The starting design was a 121-residue nanobody (VHH), modelled with its CDR1 and CDR3 loops against shikimate dehydrogenase (NADP(+)) from Thermus thermophilus.

Target sequence: MLRFAVLGHPVAHSLSPAMHAFALESLGLEGSYEAWDTPLEALPGRLKEVRRAFRGVNLTLPLKEAALAHLDWVSPEAQRIGAVNTVLQVEGRLFGFNTDAPGFLEALKAGGIPLKGPALVLGAGGAGRAVAFALREAGLEVWVWNRTPQRALALAEEFGLRAVPLEKAREARLLVNATRVGLEDPSASPLPAELLPEEGAVVDLVYRPLWTRFLREAQERGLKVQTGLPMLAWQGALAFRLWTGLLPDPSGMEEAARRALGV

Starting design: QVQLVESGGGLVQPGGSLRLSCAASGIIFRMAIMGWYRQAPGKQRELVARSPPDGSTEYADSVKGRFTISRDNDKSTVYLQMNSLKPEDTAVYYCNIELRFDDYGFRFESWGQGTQVTVSS

Modelled complex:
């Protein structure tokens, strides 16, 4: 019986349990996937339980960055991103990975969104770092903006990106909201509609609500749009493959997430 | 919790046959590179045969044509069929499992306890 969990604080609203229940069932595997509320100070003790009894776990806010210090190995990619979202356990040892970055790229491909820059990433937190890293490694010209400009400048220097003012959004061919703006607030958008580009694609990593104001305004302008669920499903599918060697259907995982949202 | 349990060793006359088995648990067998190695008294451990997940096989020159590695993913078991055995094949035979995720730069390796094969008249 395989045991999995998502660790975070808060974590009760995570869609990962629904997605991974689908993955286990669809692949005929016996196991469980739990949501485990884990404040930052509890992380070391929780990881001791993982070493003893779990095949693997996902990490979400606020644990992705702090976890690196507690793992026996961290992949080079996760080291450069500075964040681990996936932990594999073998013989009591913990191995850290980042599936957010490749999951984002797979989601763009699956949605038919051209990998065409300049790309502007809004937000320099863990999600923003993963997205910016992924786009840069795919060869795009990547711009970054953050509410706290010093964080955008630091990320830009670290990854060889360009920190830009918000107004540069009009010139972007791919625009990604990696901030929390719009989360549980359908009236909020990270960007005034006037700054939306005339052509290209818009992705919002916020999925609660699923159809954010940012996406609605982009769609009204005729831009190609993608919600936050494809990336969520793809990062989950890739994590599941690291744990089991089997890739679950990302579309099925996305549908499971959508149902858990009630939309 | 990786466990590799070898079986099938023993004493056999020259020209005889043995079939070694290695049952694996606690790791993803279908994605693993499975291998058989051996160590004779006073010698270094050497590769005998490997079975990567892609179905290819690799053999040491000294056993080609006589030994066959195979795997059963449903039983998480790798086998070594040893035919036309010679006294020089006398050794402790070890099962090896290697898990790689090259896109992530990941490698993990584990060994069984070994099983004795003795070929003498």

Every structure and binding outcome described here was computed, not measured. Numbering runs sequentially along each chain and follows no antibody scheme.

In the binder's CDR3, Phe101 and Tyr104 lay against target Phe97 and Leu242, Phe106 against target Trp73, Leu88, Phe95 and Phe97, and Phe108 against target Val90, Glu91 and Arg93. Ile28, Arg30 and Met31 of CDR1 met the target stretch from Thr244 to Leu246, and framework Val2 touched target Glu91. Each mutant was made from, and compared with, the parent sequence, meaning the best design up to that point.

R30I replaced the CDR1 arginine that rested on target Leu246. With this substitution, the complex was predicted to be less stable, and the parent sequence was kept. The mutant could not be placed reliably, so any reason is tentative, but a short, branched side chain may have lacked the reach of arginine.

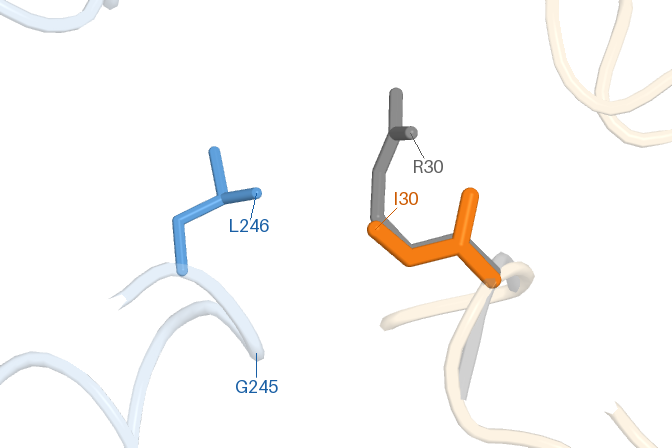
R30I overlaid on the parent pose, with the old side chain in gray, the new one in orange, and target Gly245 and Leu246 in blue. These views use one predicted model apiece and draw its polar contacts as dashes; a bond that most other predictions lack is treated as absent in the text.

Y104L changed the CDR3 tyrosine lying against target Phe97 and Leu242. Predicted affinity was lower than that of the parent sequence, and the substitution was dropped. No dependable pose emerged. A flat aromatic ring probably covered this patch better than leucine could.

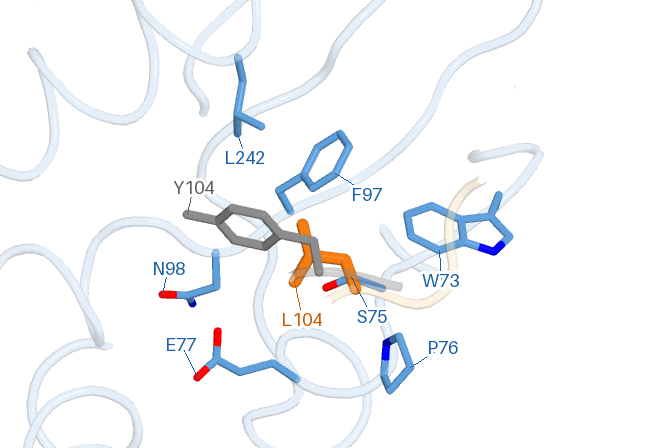
Y104L overlaid on the parent pose, near target Trp73, Phe97 and Leu242.

F101R altered the other CDR3 ring that touched target Phe97 and Leu242. The modelled complex seemed more tightly bound, and this mutant became the parent sequence. Arg101 gave up target Phe97 but stayed against Leu242 and hydrogen-bonded to its backbone, while binder Gln1 came to touch target Glu91. Backbone carbonyls near the end of a helix often lack partners, which may explain why a long hydrogen-bond donor suited this spot.

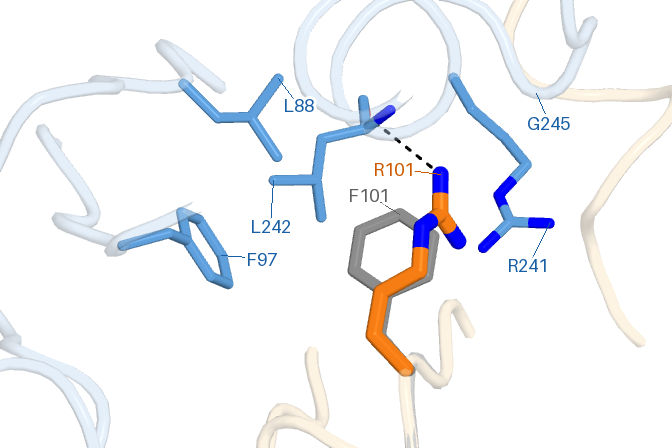
F101R with target Phe97, Arg241, Leu242 and Gly245.

G55R, Y104F and S110V came together. Binder Gly55 in CDR2 had no lasting contact, Tyr104 lay on target Phe97 and Leu242, and Ser110 in CDR3 hydrogen-bonded to target Glu91. Computed affinity moved upward, and all three were carried forward. Phe104 kept the tyrosine's partners and added target Thr99 and Pro102, Val110 leaned on target Glu91 without the hydrogen bond, and Arg55 found no regular partner. Binder Val2 and Met31 lost touch with target Glu91 and Gly245, respectively. Removing the hydroxyl may have let the ring settle further into a mostly nonpolar patch, although its share of the gain was not isolated.

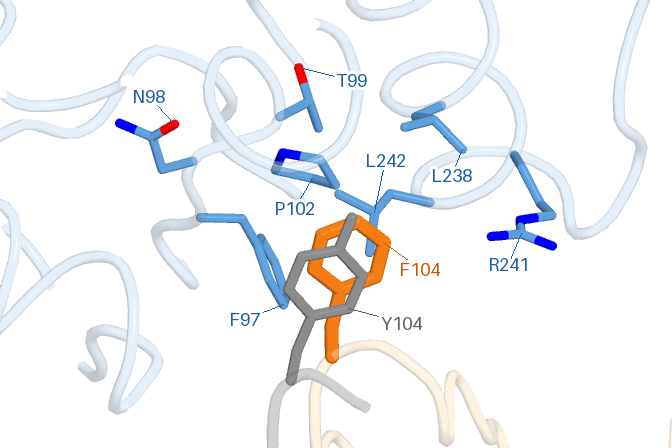
Y104F with target Phe97, Thr99, Pro102 and Leu242.

E109D shortened an acidic CDR3 side chain that had no persistent contact with the target. The resulting complex was predicted to be more stable, and the substitution was retained. Asp109 made no persistent contact either, so the contacts did not explain the gain. An effect on loop shape was one possibility.

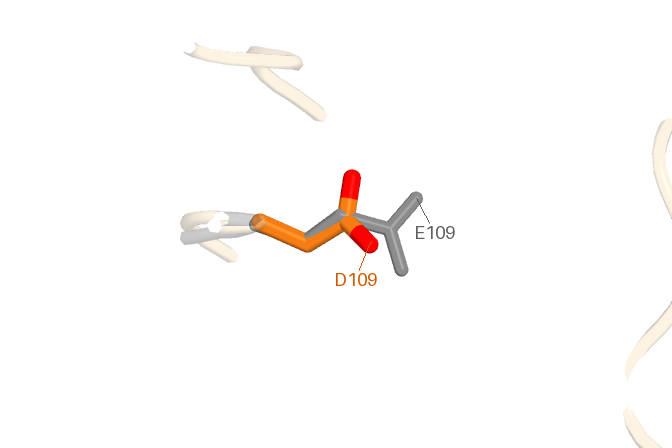
E109D, with no target residue near enough to be drawn.

The next mutant combined M31N, E98A and F108Y. Binder Met31 by then touched target Leu246, Glu98 in CDR3 had no regular target partner, and binder Phe108 lay on target Val90, Arg93 and Phe95. Predicted affinity came out higher, making this the parent sequence. Asn31 stayed on target Leu246 and hydrogen-bonded to the backbone of target Thr244. Tyr108 kept the ring's contacts and both touched and hydrogen-bonded to target Glu91, while Ala98 remained unengaged. Adding polar bonds without losing packing plausibly helped, but no single substitution could be credited.

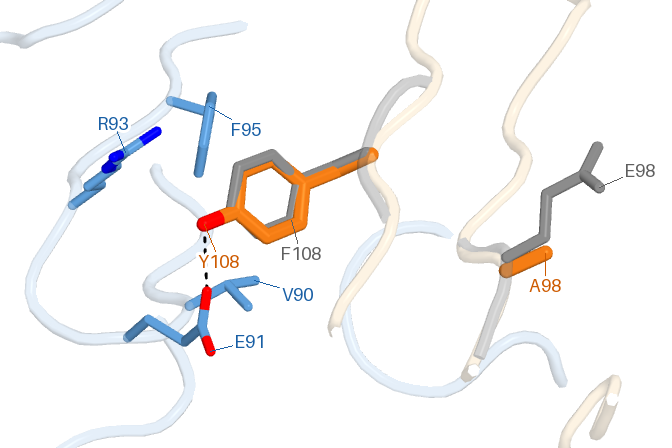
F108Y and E98A with target Val90, Glu91, Arg93 and Phe95.

R101H was paired with two reversions, F104Y and D109E. Binder Arg101 now hydrogen-bonded to the backbone of target Arg241 and Leu242, Phe104 covered target Phe97, Thr99, Pro102 and Leu242, and binder Asp109 had no lasting contact. In the prediction, the complex seemed far more loosely bound, and the mutant was set aside. His101 kept its hold on target Leu242 but not Arg241, and Tyr104 missed target Thr99. In CDR1, Gly26 lost a backbone hydrogen bond to target Arg55 and Ile28 left target Leu29 and Thr244, although binder Val2 regained target Glu91. The shorter histidine and both reversions could all have contributed.

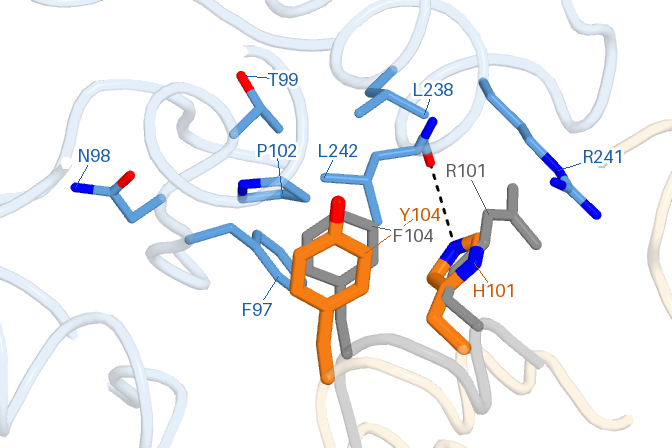
F104Y and R101H with target Phe97, Thr99, Pro102, Arg241 and Leu242.

Y108L removed the binder ring that spanned target Val90, Glu91, Arg93 and Phe95 and hydrogen-bonded to Glu91. Computed affinity moved sharply downward, so Tyr108 stayed. The binder had no well-defined placement. Leucine offers neither a broad flat face nor a hydroxyl, and either loss may have mattered.

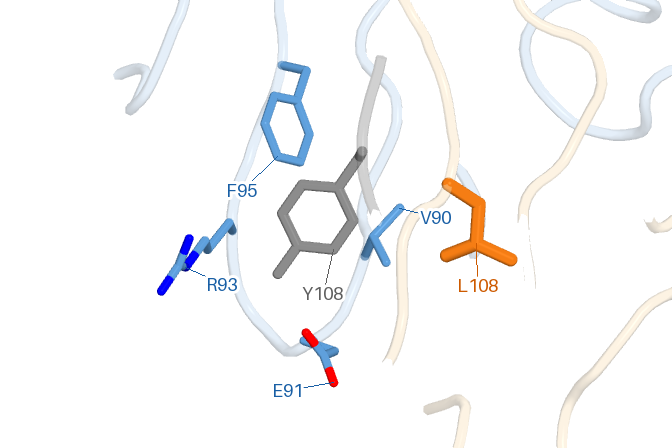
Y108L overlaid on the parent pose, with target Val90, Glu91, Arg93 and Phe95.

N31S, D103E and F106L were made at once. Binder Asn31 had bonded to the target backbone at Thr244 and touched Leu246, Asp103 in CDR3 had formed a salt bridge with target Arg241, and binder Phe106 had sat among target Trp73, Leu88, Phe95 and Phe97. With these substitutions, the complex was expected to be much less stable, and none was kept. No reliable pose was available to show which was responsible. Each preserved the general chemistry of its side chain, suggesting that length or shape mattered in at least one place.

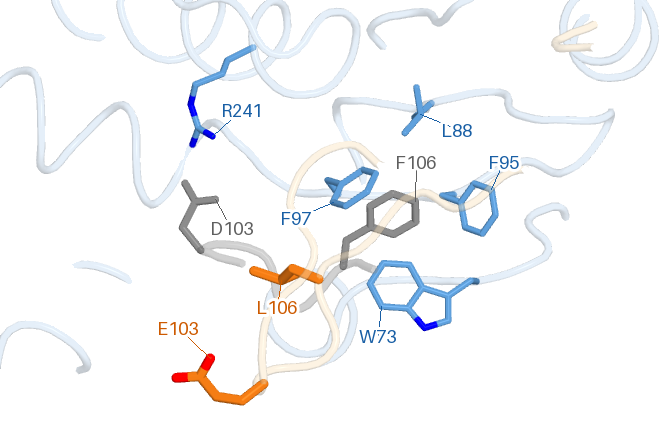
F106L and D103E overlaid on the parent pose, with target Trp73, Leu88, Phe95, Phe97 and Arg241.

F106L was then made alone, changing only the binder ring among target Trp73, Leu88, Phe95 and Phe97. Predicted affinity was far lower than that of the parent sequence, which was retained. The pose was again uncertain, and this substitution was therefore sufficient for a large loss. The target's aromatic cluster probably favored ring-to-ring packing that leucine could not supply.

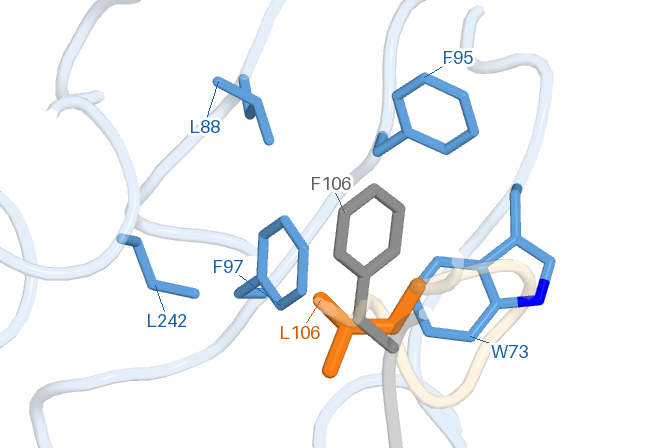
F106L overlaid on the parent pose, with target Trp73, Leu88, Phe95 and Phe97.

D103M replaced the binder aspartate paired with target Arg241. The modelled complex seemed much more loosely bound, and Asp103 was kept. No convincing arrangement was found for the mutant. Methionine is uncharged, so loss of the salt bridge was the likeliest cause.

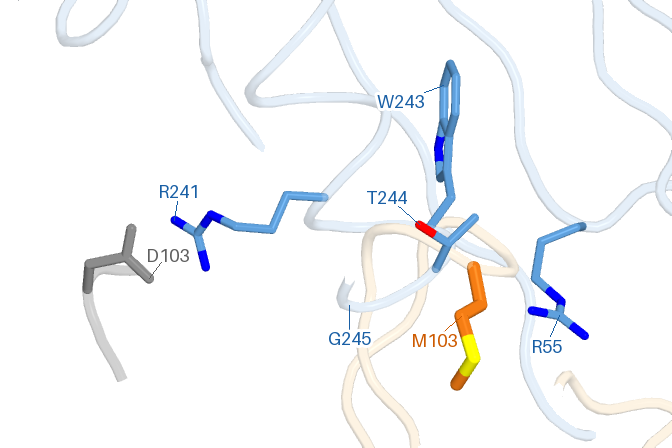
D103M overlaid on the parent pose, near target Arg55, Arg241 and Trp243.

Another mutant carried I28V, D54N and S56P. Binder Ile28 had touched target Leu29 and Thr244, whereas Asp54 and Ser56 in CDR2 had no consistent target contacts. Expected affinity moved upward, and the mutant became the parent sequence. Val28 kept the isoleucine's partners and added target Leu246, binder Asn31 lost its bond to the backbone of target Thr244, and the new CDR2 residues stayed unengaged. The smaller valine may have fitted more snugly between the target leucines, though an indirect contribution from CDR2 could not be excluded.

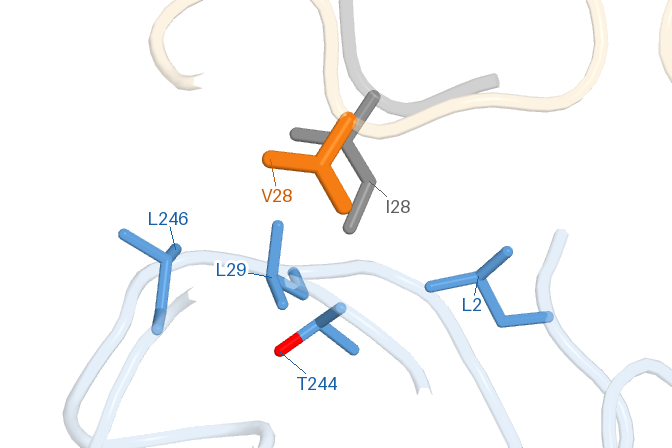
I28V with target Leu2, Leu29, Thr244 and Leu246.

L99Y, F104D and Y108A all fell in CDR3. Leu99 had touched target Val90, Phe104 had covered the patch around target Phe97 and Leu242, and Tyr108 had lain on target Val90, Arg93 and Phe95 while bonding to Glu91. Once the binder acquired these substitutions, the predicted complex was far less stable, and they were discarded. New contacts could not be assigned with confidence. A charge on a nonpolar patch, the loss of the ring at binder position 108 and crowding at binder position 99 were all plausible causes.

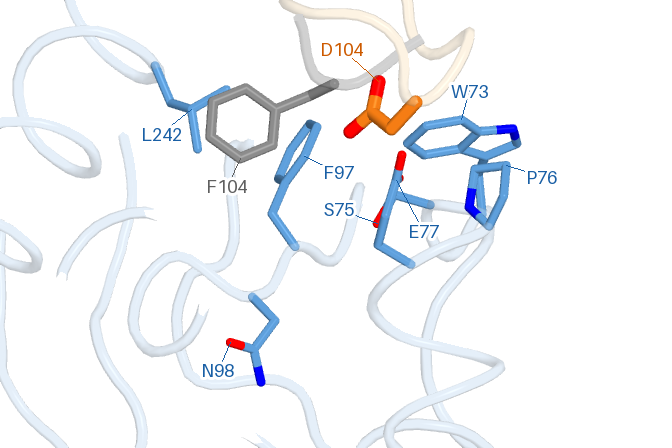
F104D overlaid on the parent pose, near target Trp73, Glu77, Phe97 and Leu242.

I27E, R30Y and R101V followed. Binder Ile27 had grazed target Arg55, while binder Arg30 and Arg101 had hydrogen-bonded to the target backbone, the former at Leu27 and the latter at Arg241 and Leu242. Computed affinity was much lower, leaving the parent sequence unchanged. Glu27 still only brushed target Arg55, despite their opposite charges. Tyr30 lay on target Leu29, Thr244 and Leu246, the very contacts that binder Val28 lost, and Val101 merely touched target Leu242. Binder Val2 gained a backbone hydrogen bond to target Glu91, and binder Phe29 reached target Val90. These additions apparently did not offset the displacement of Val28 and the loss of the arginines' hydrogen bonds.

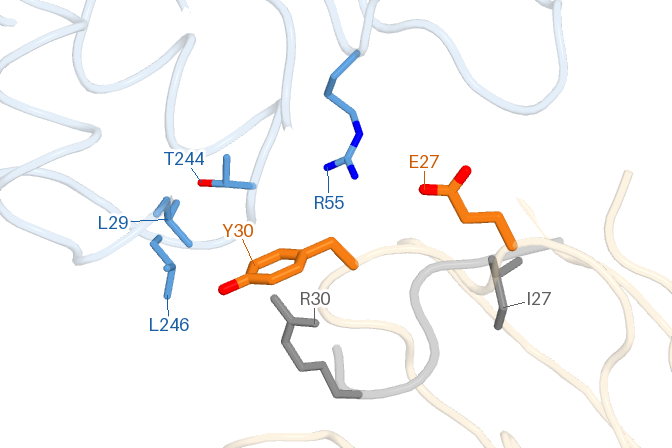
R30Y and I27E, with the parent binder overlaid on the mutant pose, beside target Leu29, Arg55, Thr244 and Leu246.

V28Y, R30G and F106V involved both contacting loops. Binder Val28 had rested on target Leu29, Thr244 and Leu246, binder Arg30 had bonded to the backbone of target Leu27, and Phe106 had occupied the target's aromatic cluster. The complex seemed far more loosely bound in the prediction, and the mutant was dropped. Its position on the target was unresolved. Losing the Phe106 ring may have been enough, as it was with leucine, but the effects of the CDR1 substitutions were not separated out.

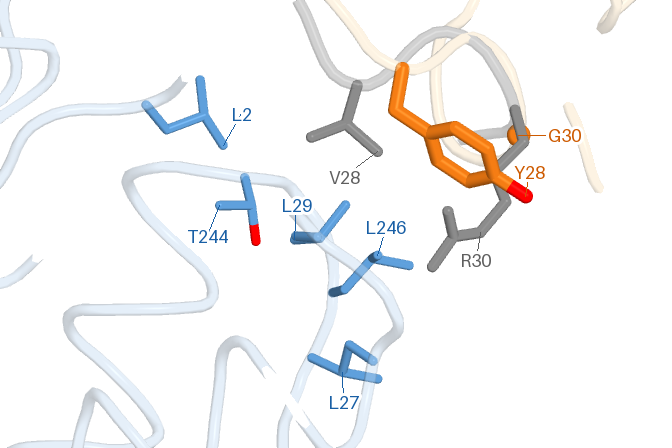
V28Y and R30G overlaid on the parent pose, with target Leu27, Leu29, Thr244 and Leu246.

G26E, G105L and Y108V replaced binder glycines that skimmed target Arg55 and Trp73, respectively, along with the tyrosine on target Val90, Glu91, Arg93 and Phe95. Predicted affinity dropped steeply, and the parent sequence stood. No trustworthy pose was obtained. Valine probably shared the shortcomings of leucine at binder position 108, and the glycines may also have allowed backbone turns that other residues resist.

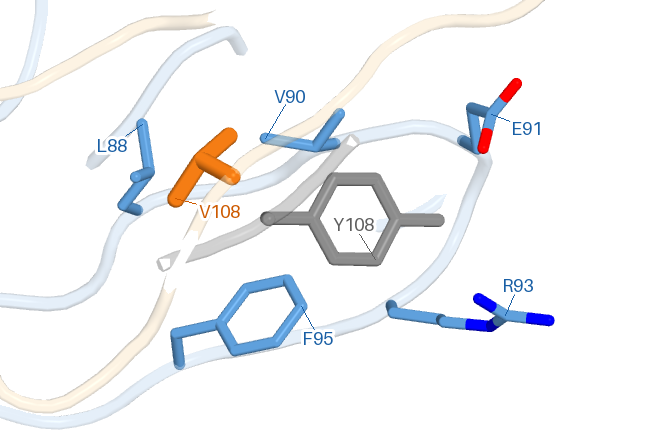
Y108V overlaid on the parent pose, with target Val90, Glu91, Arg93 and Phe95.

Y108W put a larger ring in place of the binder tyrosine that lay on target Val90, Arg93 and Phe95 and bonded to Glu91. With tryptophan there, the complex was predicted to be much less stable, and Tyr108 was retained. The mutant had no clear binding mode. Aromatic character alone was evidently insufficient, perhaps because the indole was too bulky or could not present its hydrogen-bond donor to target Glu91.

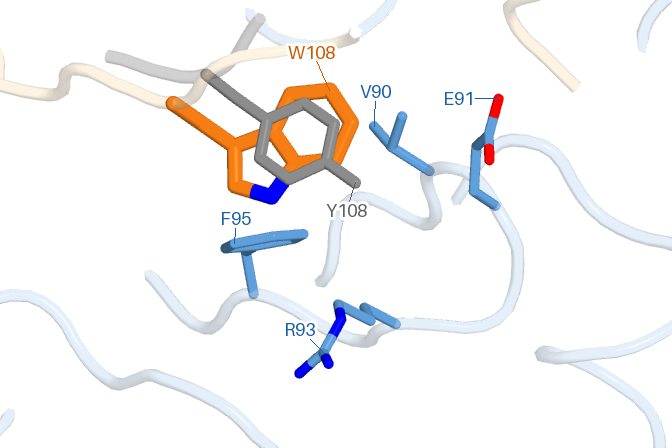
Y108W with target Val90, Glu91, Arg93 and Phe95.

The best design overall was the parent sequence left by the I28V, D54N and S56P mutant. It also carried M31N, G55R, E98A, F101R, Y104F, F108Y, E109D and S110V. It was predicted to bind far better than the starting design, and its interface was modelled with confidence.

Final design: QVQLVESGGGLVQPGGSLRLSCAASGIVFRNAIMGWYRQAPGKQRELVARSPPNRPTEYADSVKGRFTISRDNDKSTVYLQMNSLKPEDTAVYYCNIALRRDDFGFRYDVWGQGTQVTVSS

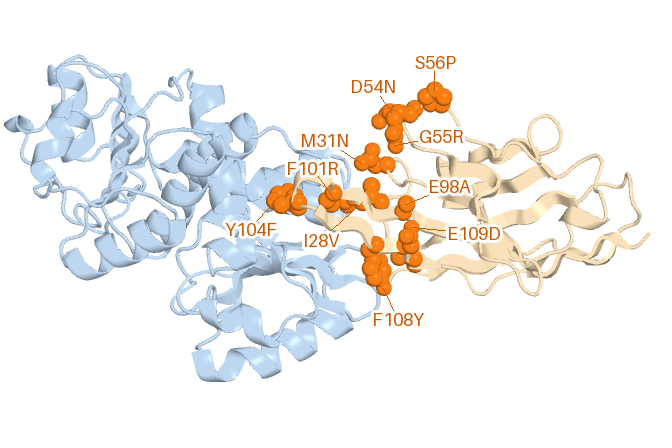
The whole final complex, with the target in pale blue, the binder in pale orange, and side chains that differ from the starting design as orange spheres.

Against this target, the predictions favored a binder whose CDR3 laid aromatic rings across a largely nonpolar surface. They preferred phenylalanine at position 104 for the patch formed by target Phe97, Thr99, Pro102 and Leu242, phenylalanine at 106 for target Trp73, Leu88, Phe95 and Phe97, and tyrosine at 108 to cover target Val90, Arg93 and Phe95 while bonding to Glu91. Binder Leu99 and Val110 added packing on target Val90 and Glu91.

Around those rings, the favored binder had an acid, Asp103, facing target Arg241, and hydrogen-bond donors facing the target backbone: Arg101 at target Arg241 and Leu242, Arg30 at target Leu27, and Asn31, which ended up bonded at target Gly245. A small nonpolar residue, Val28, sat against target Leu29, Thr244 and Leu246. The predictions disfavored aliphatic replacements for any of these rings, tryptophan at binder position 108, an uncharged residue such as methionine at 103, and mutants that shortened the arginines at 30 or 101, although the latter was only shortened alongside other substitutions.